The binder covers a patch of Pseudoduganella acylphosphatase formed by two helices and the loops beside them, where nonpolar side chains lie among acidic and other polar ones. The binder is a nanobody of 122 residues. All structures and effects on binding described here are computed predictions, plausible but unmeasured.

Target sequence: MAIRLIIEGTVQGVGFRHALATEATALGLDGWVCNRRDGTVEACLRGPQDQVEALAAWSRHGPPGARVTGLTRTVADDGEIAGNGFHIAATR

Starting nanobody: QVQLVESGGGLVQAGGSLRLSCAASGLTFSRSILGWFRQAPGKEREFVAAITFLGLTFYADSVKGRFTISRDNSKNTQYLQMNSLKPEDTAVYYCAAGRAGRYYLPSNYDYWGQGTQVTVSS

Predicted complex (target, then binder):
């Protein structure tokens, strides 16, 4: 399963990317997470359905200090996630 | 040196409840994936429940809705609340701690307790 998330709200500068990347790595998911210049956080997640769904559900709330006001979920192209592993990508 | 110690096992009637505890030394649970596995005589060790770094929980289908995994980081302890117990739940229960990978695979856990017996009588 591969999905894209756009996470809106007070979501930058609160440890969102680090928390998400640490959990995704621990779960063995592939993909990436980044800040966007519009103030959102974007992530692509690939892996078993139950693990991708659980991390997407957590992203509706985020880490302590985050205030998520919106979450958009779409199907991701497997080509957007090259190779194995999960990392924090550059701001876009 | 890492040690995991289970407690709370015992004999209980079908339909009853038990709460298992697993206390750690030499390991910080808040930075680990924590799991419970069980093994009945003559069977392979099977996954029961896991709780991840962010507190996401996963359960074997056979225990969903009946068992709840949790942790208390201030006590470096994880718990398995087992409700509506069935004779089929009879096994030695092991707590485990580890890092990355498929949470349901024993090979992804680096540290294991000695086990605590749970026996559910009909």
């Amino acid at each position: 399963m591969a999905i894209r998330l756009i996470i809106e709200g007070t979501v930058q500068g609160v440890g969102f990317r680090h928390a998400l990347a640490t959990e995704a790595t621990a779960l063995g998911l592939d993909g990436w997470v980044c800040n966007r210049r519009d103030g959102t956080v974007e992530a692509c997640l690939r892996g078993p359905q139950d693990q991708v769904e659980a991390l997407a559900a957590w992203s509706r709330h985020g880490p302590p200090g985050a205030r998520v006001t919106g979450l958009t979920r779409t199907v991701a192209d497997d080509g957007e996630i090259a190779g194995n592993g999960f990392h924090i990508a550059a701001t876009r | 040196q890492v040690q995991l110690v289970e407690s709370g096992g015992g004999l209980v009637q079908a339909g009853g409840s038990l709460r298992l505890s697993c206390a750690a030394s030499g390991l910080t649970f808040s930075r680990s994936i924590l799991g419970w596995f069980r093994q009945a005589p003559g069977k392979e060790r099977e996954f029961v429940a896991a709780i991840t770094f962010l507190g996401l929980t996963f359960y074997a289908d056979s225990v969903k809705g009946r068992f709840t995994i949790s942790r208390d980081n201030s006590k470096n302890t994880q718990y398995l609340q087992m409700n509506s117990l069935k004779p089929e739940d009879t096994a030695v229960y092991y707590c485990a701690a580890g890092r990355a990978g498929r949470y349901y695979l024993p090979s992804n856990y680096d540290y294991w307790g000695q086990g605590t017996q749970v026996t559910v009588s009909s």

Numbering runs sequentially along each chain and follows no antibody scheme. At the start, the nanobody's CDR2 loop lies across both helices: Thr52 hydrogen-bonds to target Glu23, while Phe53, Leu54, Leu56 and Phe58 supply nonpolar contacts. Ile33 of CDR1 touches target Ala26, and CDR3 reaches target Ala26, Pro48, Asp50 and Gln51. Each trial makes substitutions in the reference, the best nanobody so far, and is compared with it.

What do T52N and F58L do together? Predicted binding is greatly reduced. In the reference, Thr52 bonds to target Glu23 and Phe58 rests against target Leu27, Gln51 and Ala54. The variant cannot be placed reliably, so a disturbed hydrogen bond and the loss of the ring are both only possible causes.

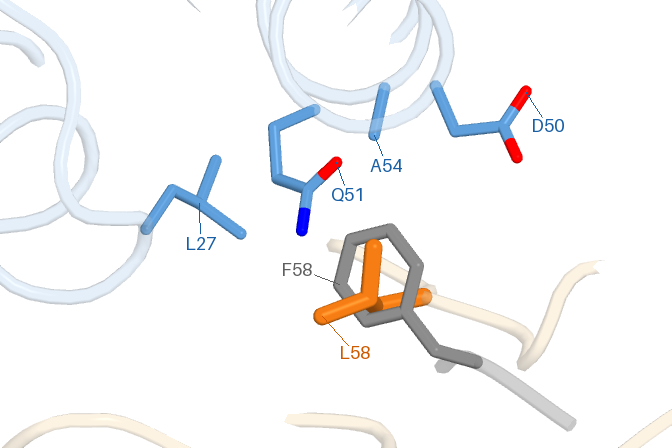
F58L is shown with target Leu27, Gln51 and Ala54, with the old side chain gray, the new one orange and target residues blue. Here and below, any dashes link polar atoms that lie close in one sampled model; the discussion ignores those that don't recur across predictions.

How does the pair F53N and F58Y fare? Computed binding goes down sharply, and no dependable pose emerges. Phe53 originally touches target Thr22, and Phe58 sits on a partly nonpolar surface. Both substitutions add polar groups, which may be costly to bury.

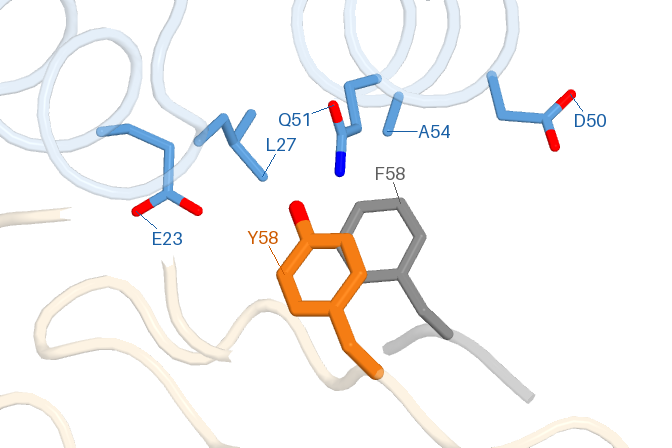
F58Y appears beside target Leu27, Asp50, Gln51 and Ala54.

What follows from I33L with Y103R? The modelled interaction gets weaker. Arg103 replaces the tyrosine's hydrogen bond to target Asp50 with a salt bridge and still touches target Gln51, while Leu33 loses the isoleucine's contact with target Ala26. A new charge pair does not guarantee a net gain.

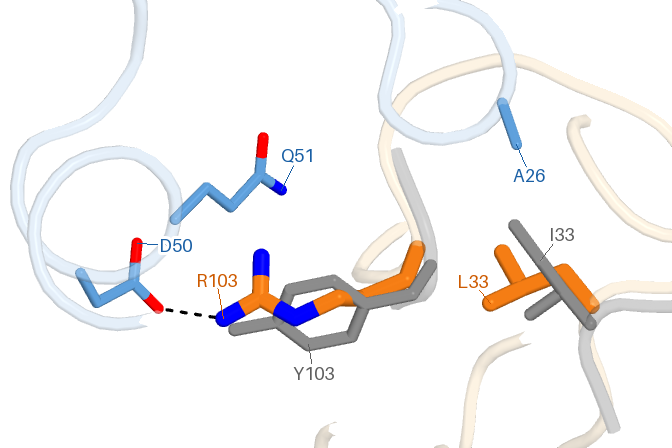
Y103R and I33L are drawn with target Ala26, Asp50 and Gln51.

How do L56F and Y103F affect the complex? They are predicted to destabilize it severely, leaving its arrangement uncertain. Leu56 normally nestles among target Glu23, Ala54, Leu55 and Trp58, where a ring may fit less well. Phe103 also lacks the hydroxyl that can bond to target Asp50.

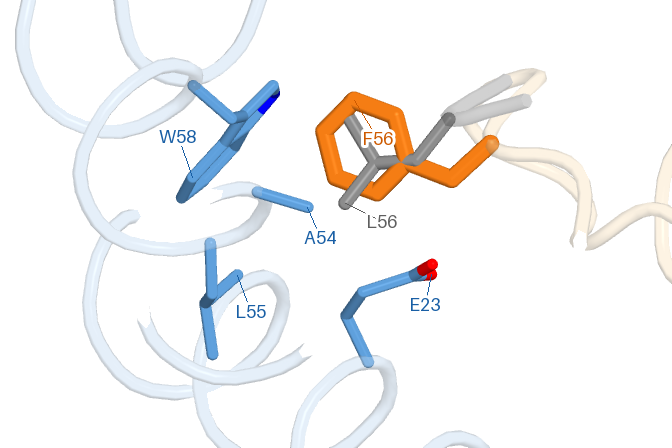
L56F is shown among target Glu23, Ala54, Leu55 and Trp58.

What happens with A100E and R102A? The nanobody is predicted to bind far worse and has no trustworthy placement. In the reference, Ala100 grazes target Thr25 and Ala26, and Arg102 leans on target Pro48. Glutamate may crowd the end of the helix, or alanine may fall short of the proline.

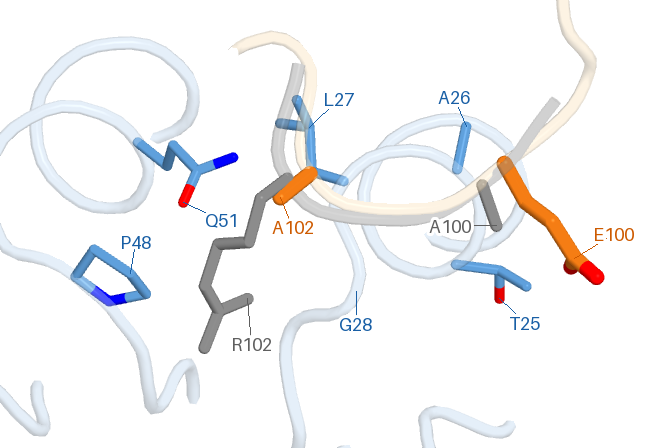
R102A and A100E are laid onto the reference pose near target Thr25, Ala26 and Pro48.

What is the effect of L56R plus R99W? Computed binding drops steeply. Arginine brings a charge into Leu56's largely nonpolar site, and tryptophan adds a bulky ring where Arg99 only brushes target Ala26. Either could be responsible, and there is no reliable structure to decide between them.

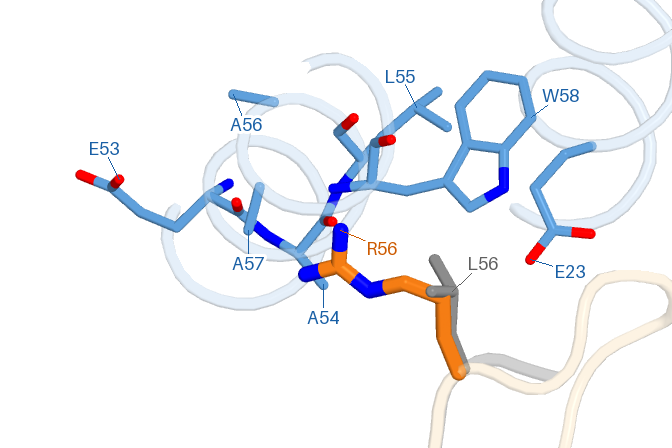
L56R is overlaid on the reference pose beside target Glu23, Ala54, Leu55 and Trp58.

Where do F53L and R102Y lead? Predicted binding is improved, and both enter the reference. Residue 53 trades target Thr22 for contact with Ala26 and a backbone hydrogen bond to Glu23. Tyr102 keeps the contact with target Pro48 and adds Gln51, plausibly because an aromatic ring suits a proline surface. Nearby, binder Ile33 gains target Leu27 and binder Tyr103 settles against target Asp50, while binder Leu56 and Phe58 lose touch with target Glu23 and Leu27, respectively.

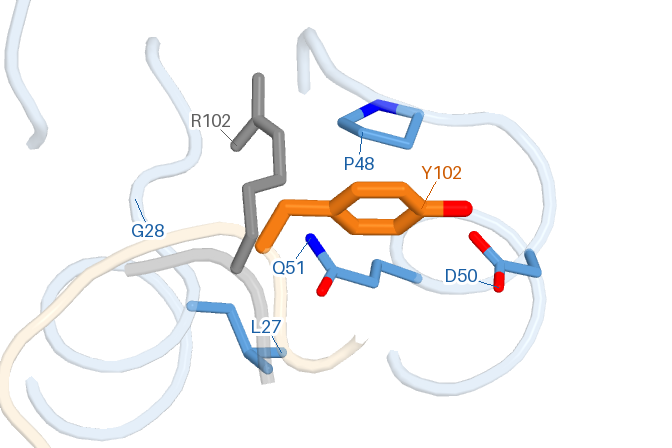
R102Y is shown with target Gly28, Pro48 and Gln51.

What does L53S do alone? The modelled interaction gets much weaker, with no well-defined pose. Leu53 touches target Ala26 and makes a backbone hydrogen bond with target Glu23. Serine has the same backbone, so the missing nonpolar side chain is the likely cause.

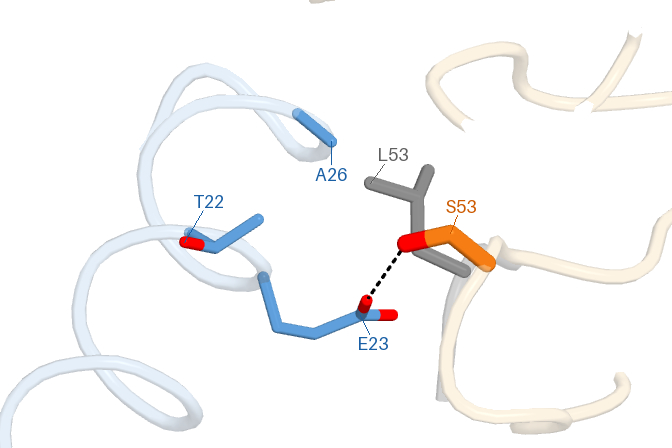
L53S appears next to target Thr22, Glu23 and Ala26.

How does T52S compare with the reference? It is predicted to stabilize the complex and is carried forward. Serine keeps the hydrogen bond to target Glu23 but gives up threonine's packing against it. Binder Phe58 now reaches target Asp50, and binder Tyr102 reaches target Gly28. Removing a methyl group may let the loops settle more comfortably.

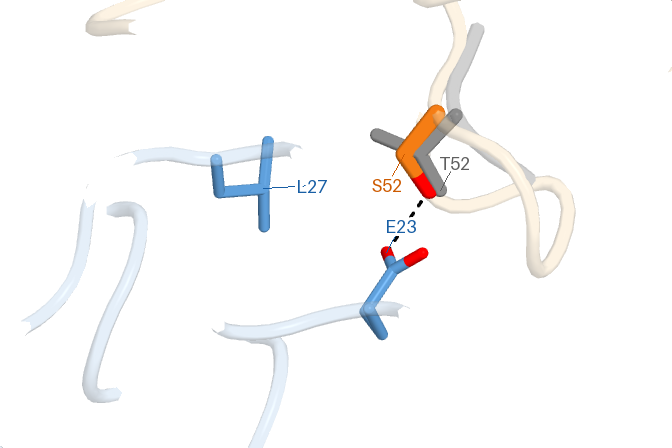
T52S is drawn with target Glu23 and Leu27.

What comes of Y103V with S107E? Computed binding goes up, so both join the reference. Val103 retains the contact and backbone hydrogen bond with target Gln51 but loses the tyrosine's interactions with target Asp50, and binder Ile33 lets go of target Leu27. Residue 107 has no persistent target contact before or after. These contacts do not explain the gain.

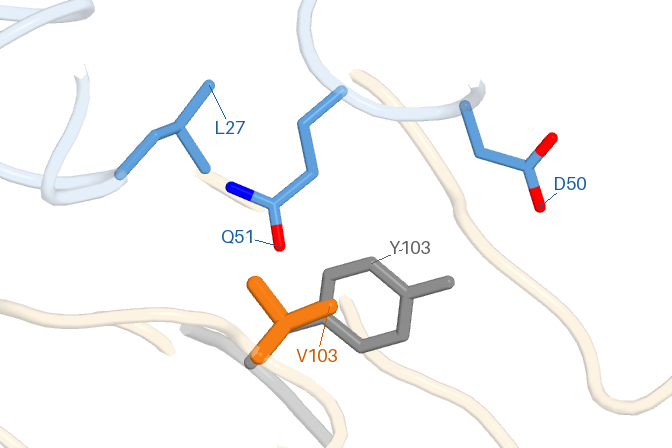
Y103V is shown beside target Leu27, Asp50 and Gln51.

How does the nanobody respond to L54W and L56K? Its predicted binding is greatly reduced, and its position becomes uncertain. Both leucines lie against target Glu23 and Trp58 in the reference. Tryptophan may be too large here, and lysine may pay a penalty for burying its charge.

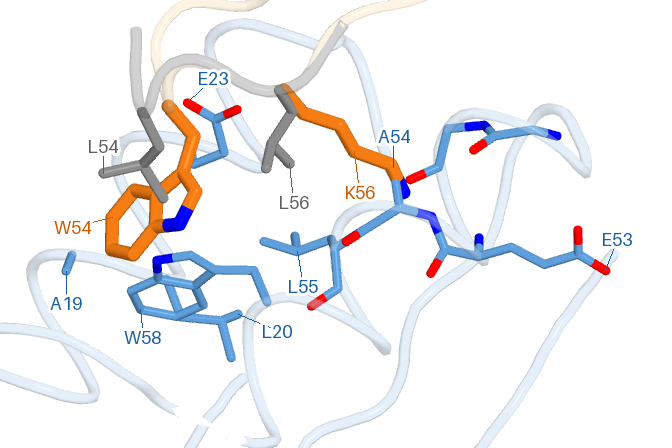
L54W and L56K are laid onto the reference pose near target Glu23, Ala54, Leu55 and Trp58.

What if L53F and V103Y restore two starting residues? The variant is predicted to bind far worse. Phe53 exchanges target Ala26 for Thr22, keeping the backbone bond to Glu23. Tyr103 regains target Asp50 but loses the backbone bond to Gln51, and binder Ile33 again touches target Leu27. The recovered contacts evidently do not compensate.

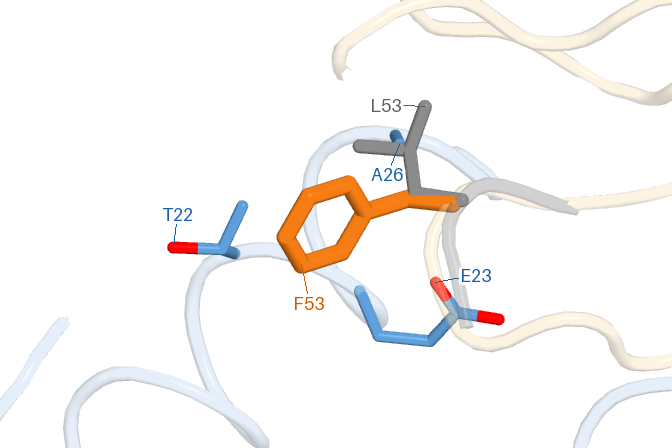
L53F is shown with target Thr22, Glu23 and Ala26.

And L53F by itself? Computed binding goes down. Phe53 touches target Thr22 and loses both the Ala26 contact and the Glu23 backbone bond. This isolates a preference for leucine at 53. The larger loss in the preceding trial suggests that valine is also preferable to tyrosine at 103.

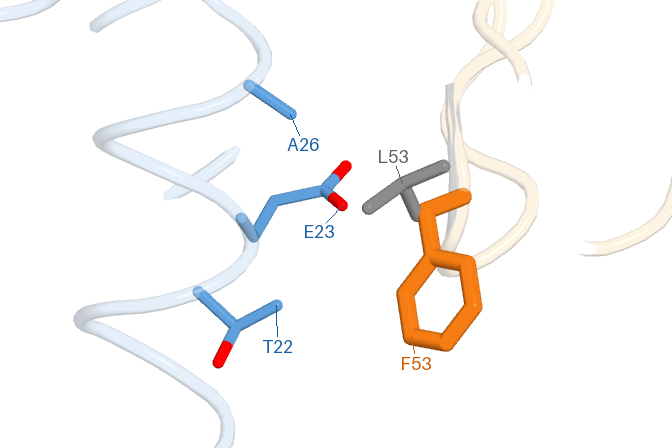
L53F appears alongside target Thr22, Glu23 and Ala26.

What results from L54F and Y104P? The modelled interaction gets weaker. Phe54 keeps target Glu23 and Trp58 and spreads onto His18, Ala19, Thr22 and Pro63, while residue 104 leaves target Pro48 and only skims Ala26. The pose shifts: binder Gly55 and Leu56 gain backbone bonds to target Glu23, but binder Leu53 loses its own, and both Leu53 and Ile33 part from target Ala26. Broader contact at one position can come with losses elsewhere.

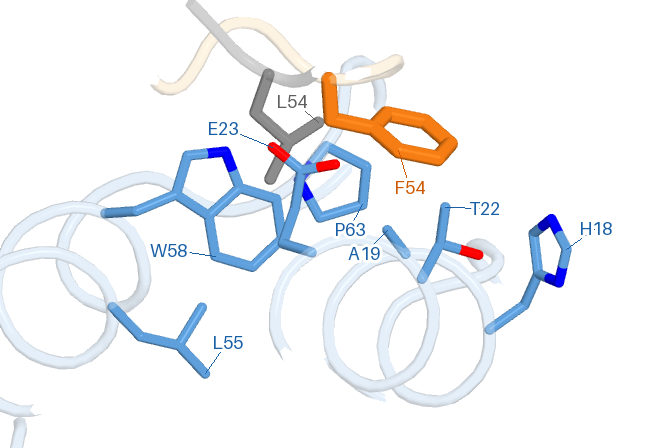
L54F is drawn among target His18, Ala19, Thr22, Glu23, Trp58 and Pro63.

How do G101K and Y104K perform? They are predicted to destabilize the complex. Lys101 touches target Gly28 and makes a backbone bond with Gln51, but glycine's backbone-to-backbone bond with target Ala26 disappears. Lys104 swaps target Pro48 for a salt bridge with Asp50. Binder Ala100 and Tyr102 also lose target Ala26 and Gly28, respectively, suggesting a poorer fit of CDR3 around the helix end.

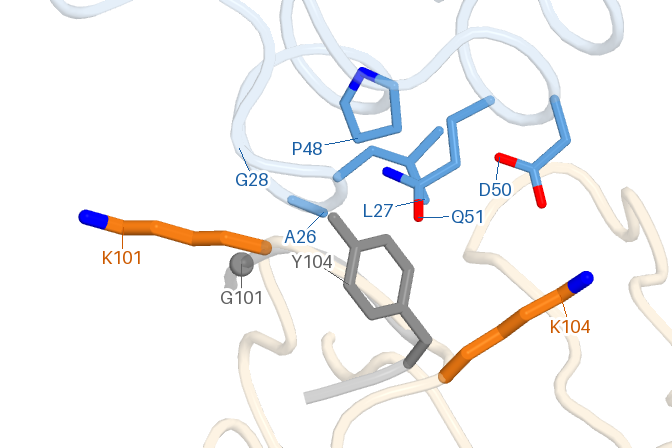
G101K and Y104K are shown with target Ala26, Gly28, Pro48, Asp50 and Gln51.

What about L56F combined with A100S? Predicted binding is strongly reduced. Residue 56 still meets target Glu23, Ala54, Leu55 and Trp58, and residue 100 still meets target Ala26, so the contacts offer no explanation. Crowding by the ring or an unsatisfied serine hydroxyl is possible.

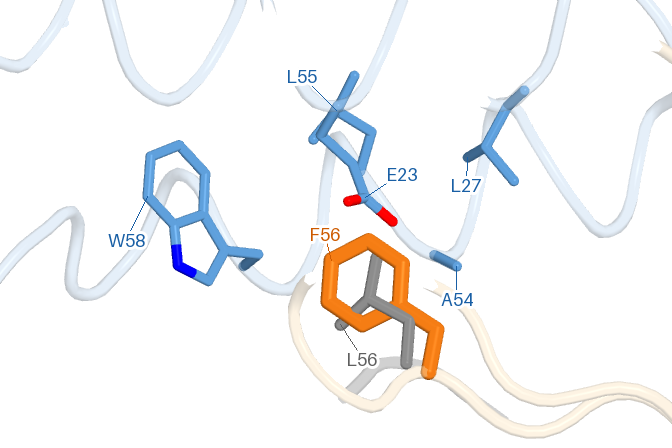
L56F appears with target Glu23, Leu27, Ala54, Leu55 and Trp58.

The best design overall carries T52S, F53L, R102Y, Y103V and S107E. It is predicted to bind far better than the starting nanobody, with a confidently modelled interface.

Final nanobody: QVQLVESGGGLVQAGGSLRLSCAASGLTFSRSILGWFRQAPGKEREFVAAISLLGLTFYADSVKGRFTISRDNSKNTQYLQMNSLKPEDTAVYYCAAGRAGYVYLPENYDYWGQGTQVTVSS

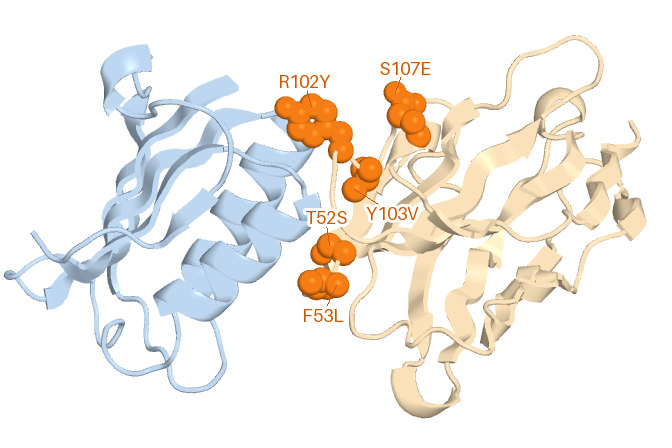
The whole final complex shows the target in pale blue and the binder in pale orange, with side chains that differ from the start as orange spheres.

Against this target, the predictions favor a CDR2 that combines hydrogen bonds to target Glu23 with nonpolar cover for the helices. Serine is preferred to threonine at 52, and leucine to phenylalanine or serine at 53. Binder Leu54 and Leu56 cover target Trp58, and binder Phe58 spans target Leu27, Asp50, Gln51 and Ala54, though these three binder positions are only tested in paired substitutions.

Elsewhere, the favored design holds Ile33 and the small Ala100 and Gly101 against target Ala26, tyrosines at 102 and 104 against target Pro48, and a compact Val103 against target Gln51. Glu107 has no demonstrated role. The predictions argue against bulkier residues at 54, charged or aromatic ones at 56, and giving up the fit around target Ala26 while gaining a salt bridge to target Asp50, with the caution that each of these lessons rests on substitutions made in pairs.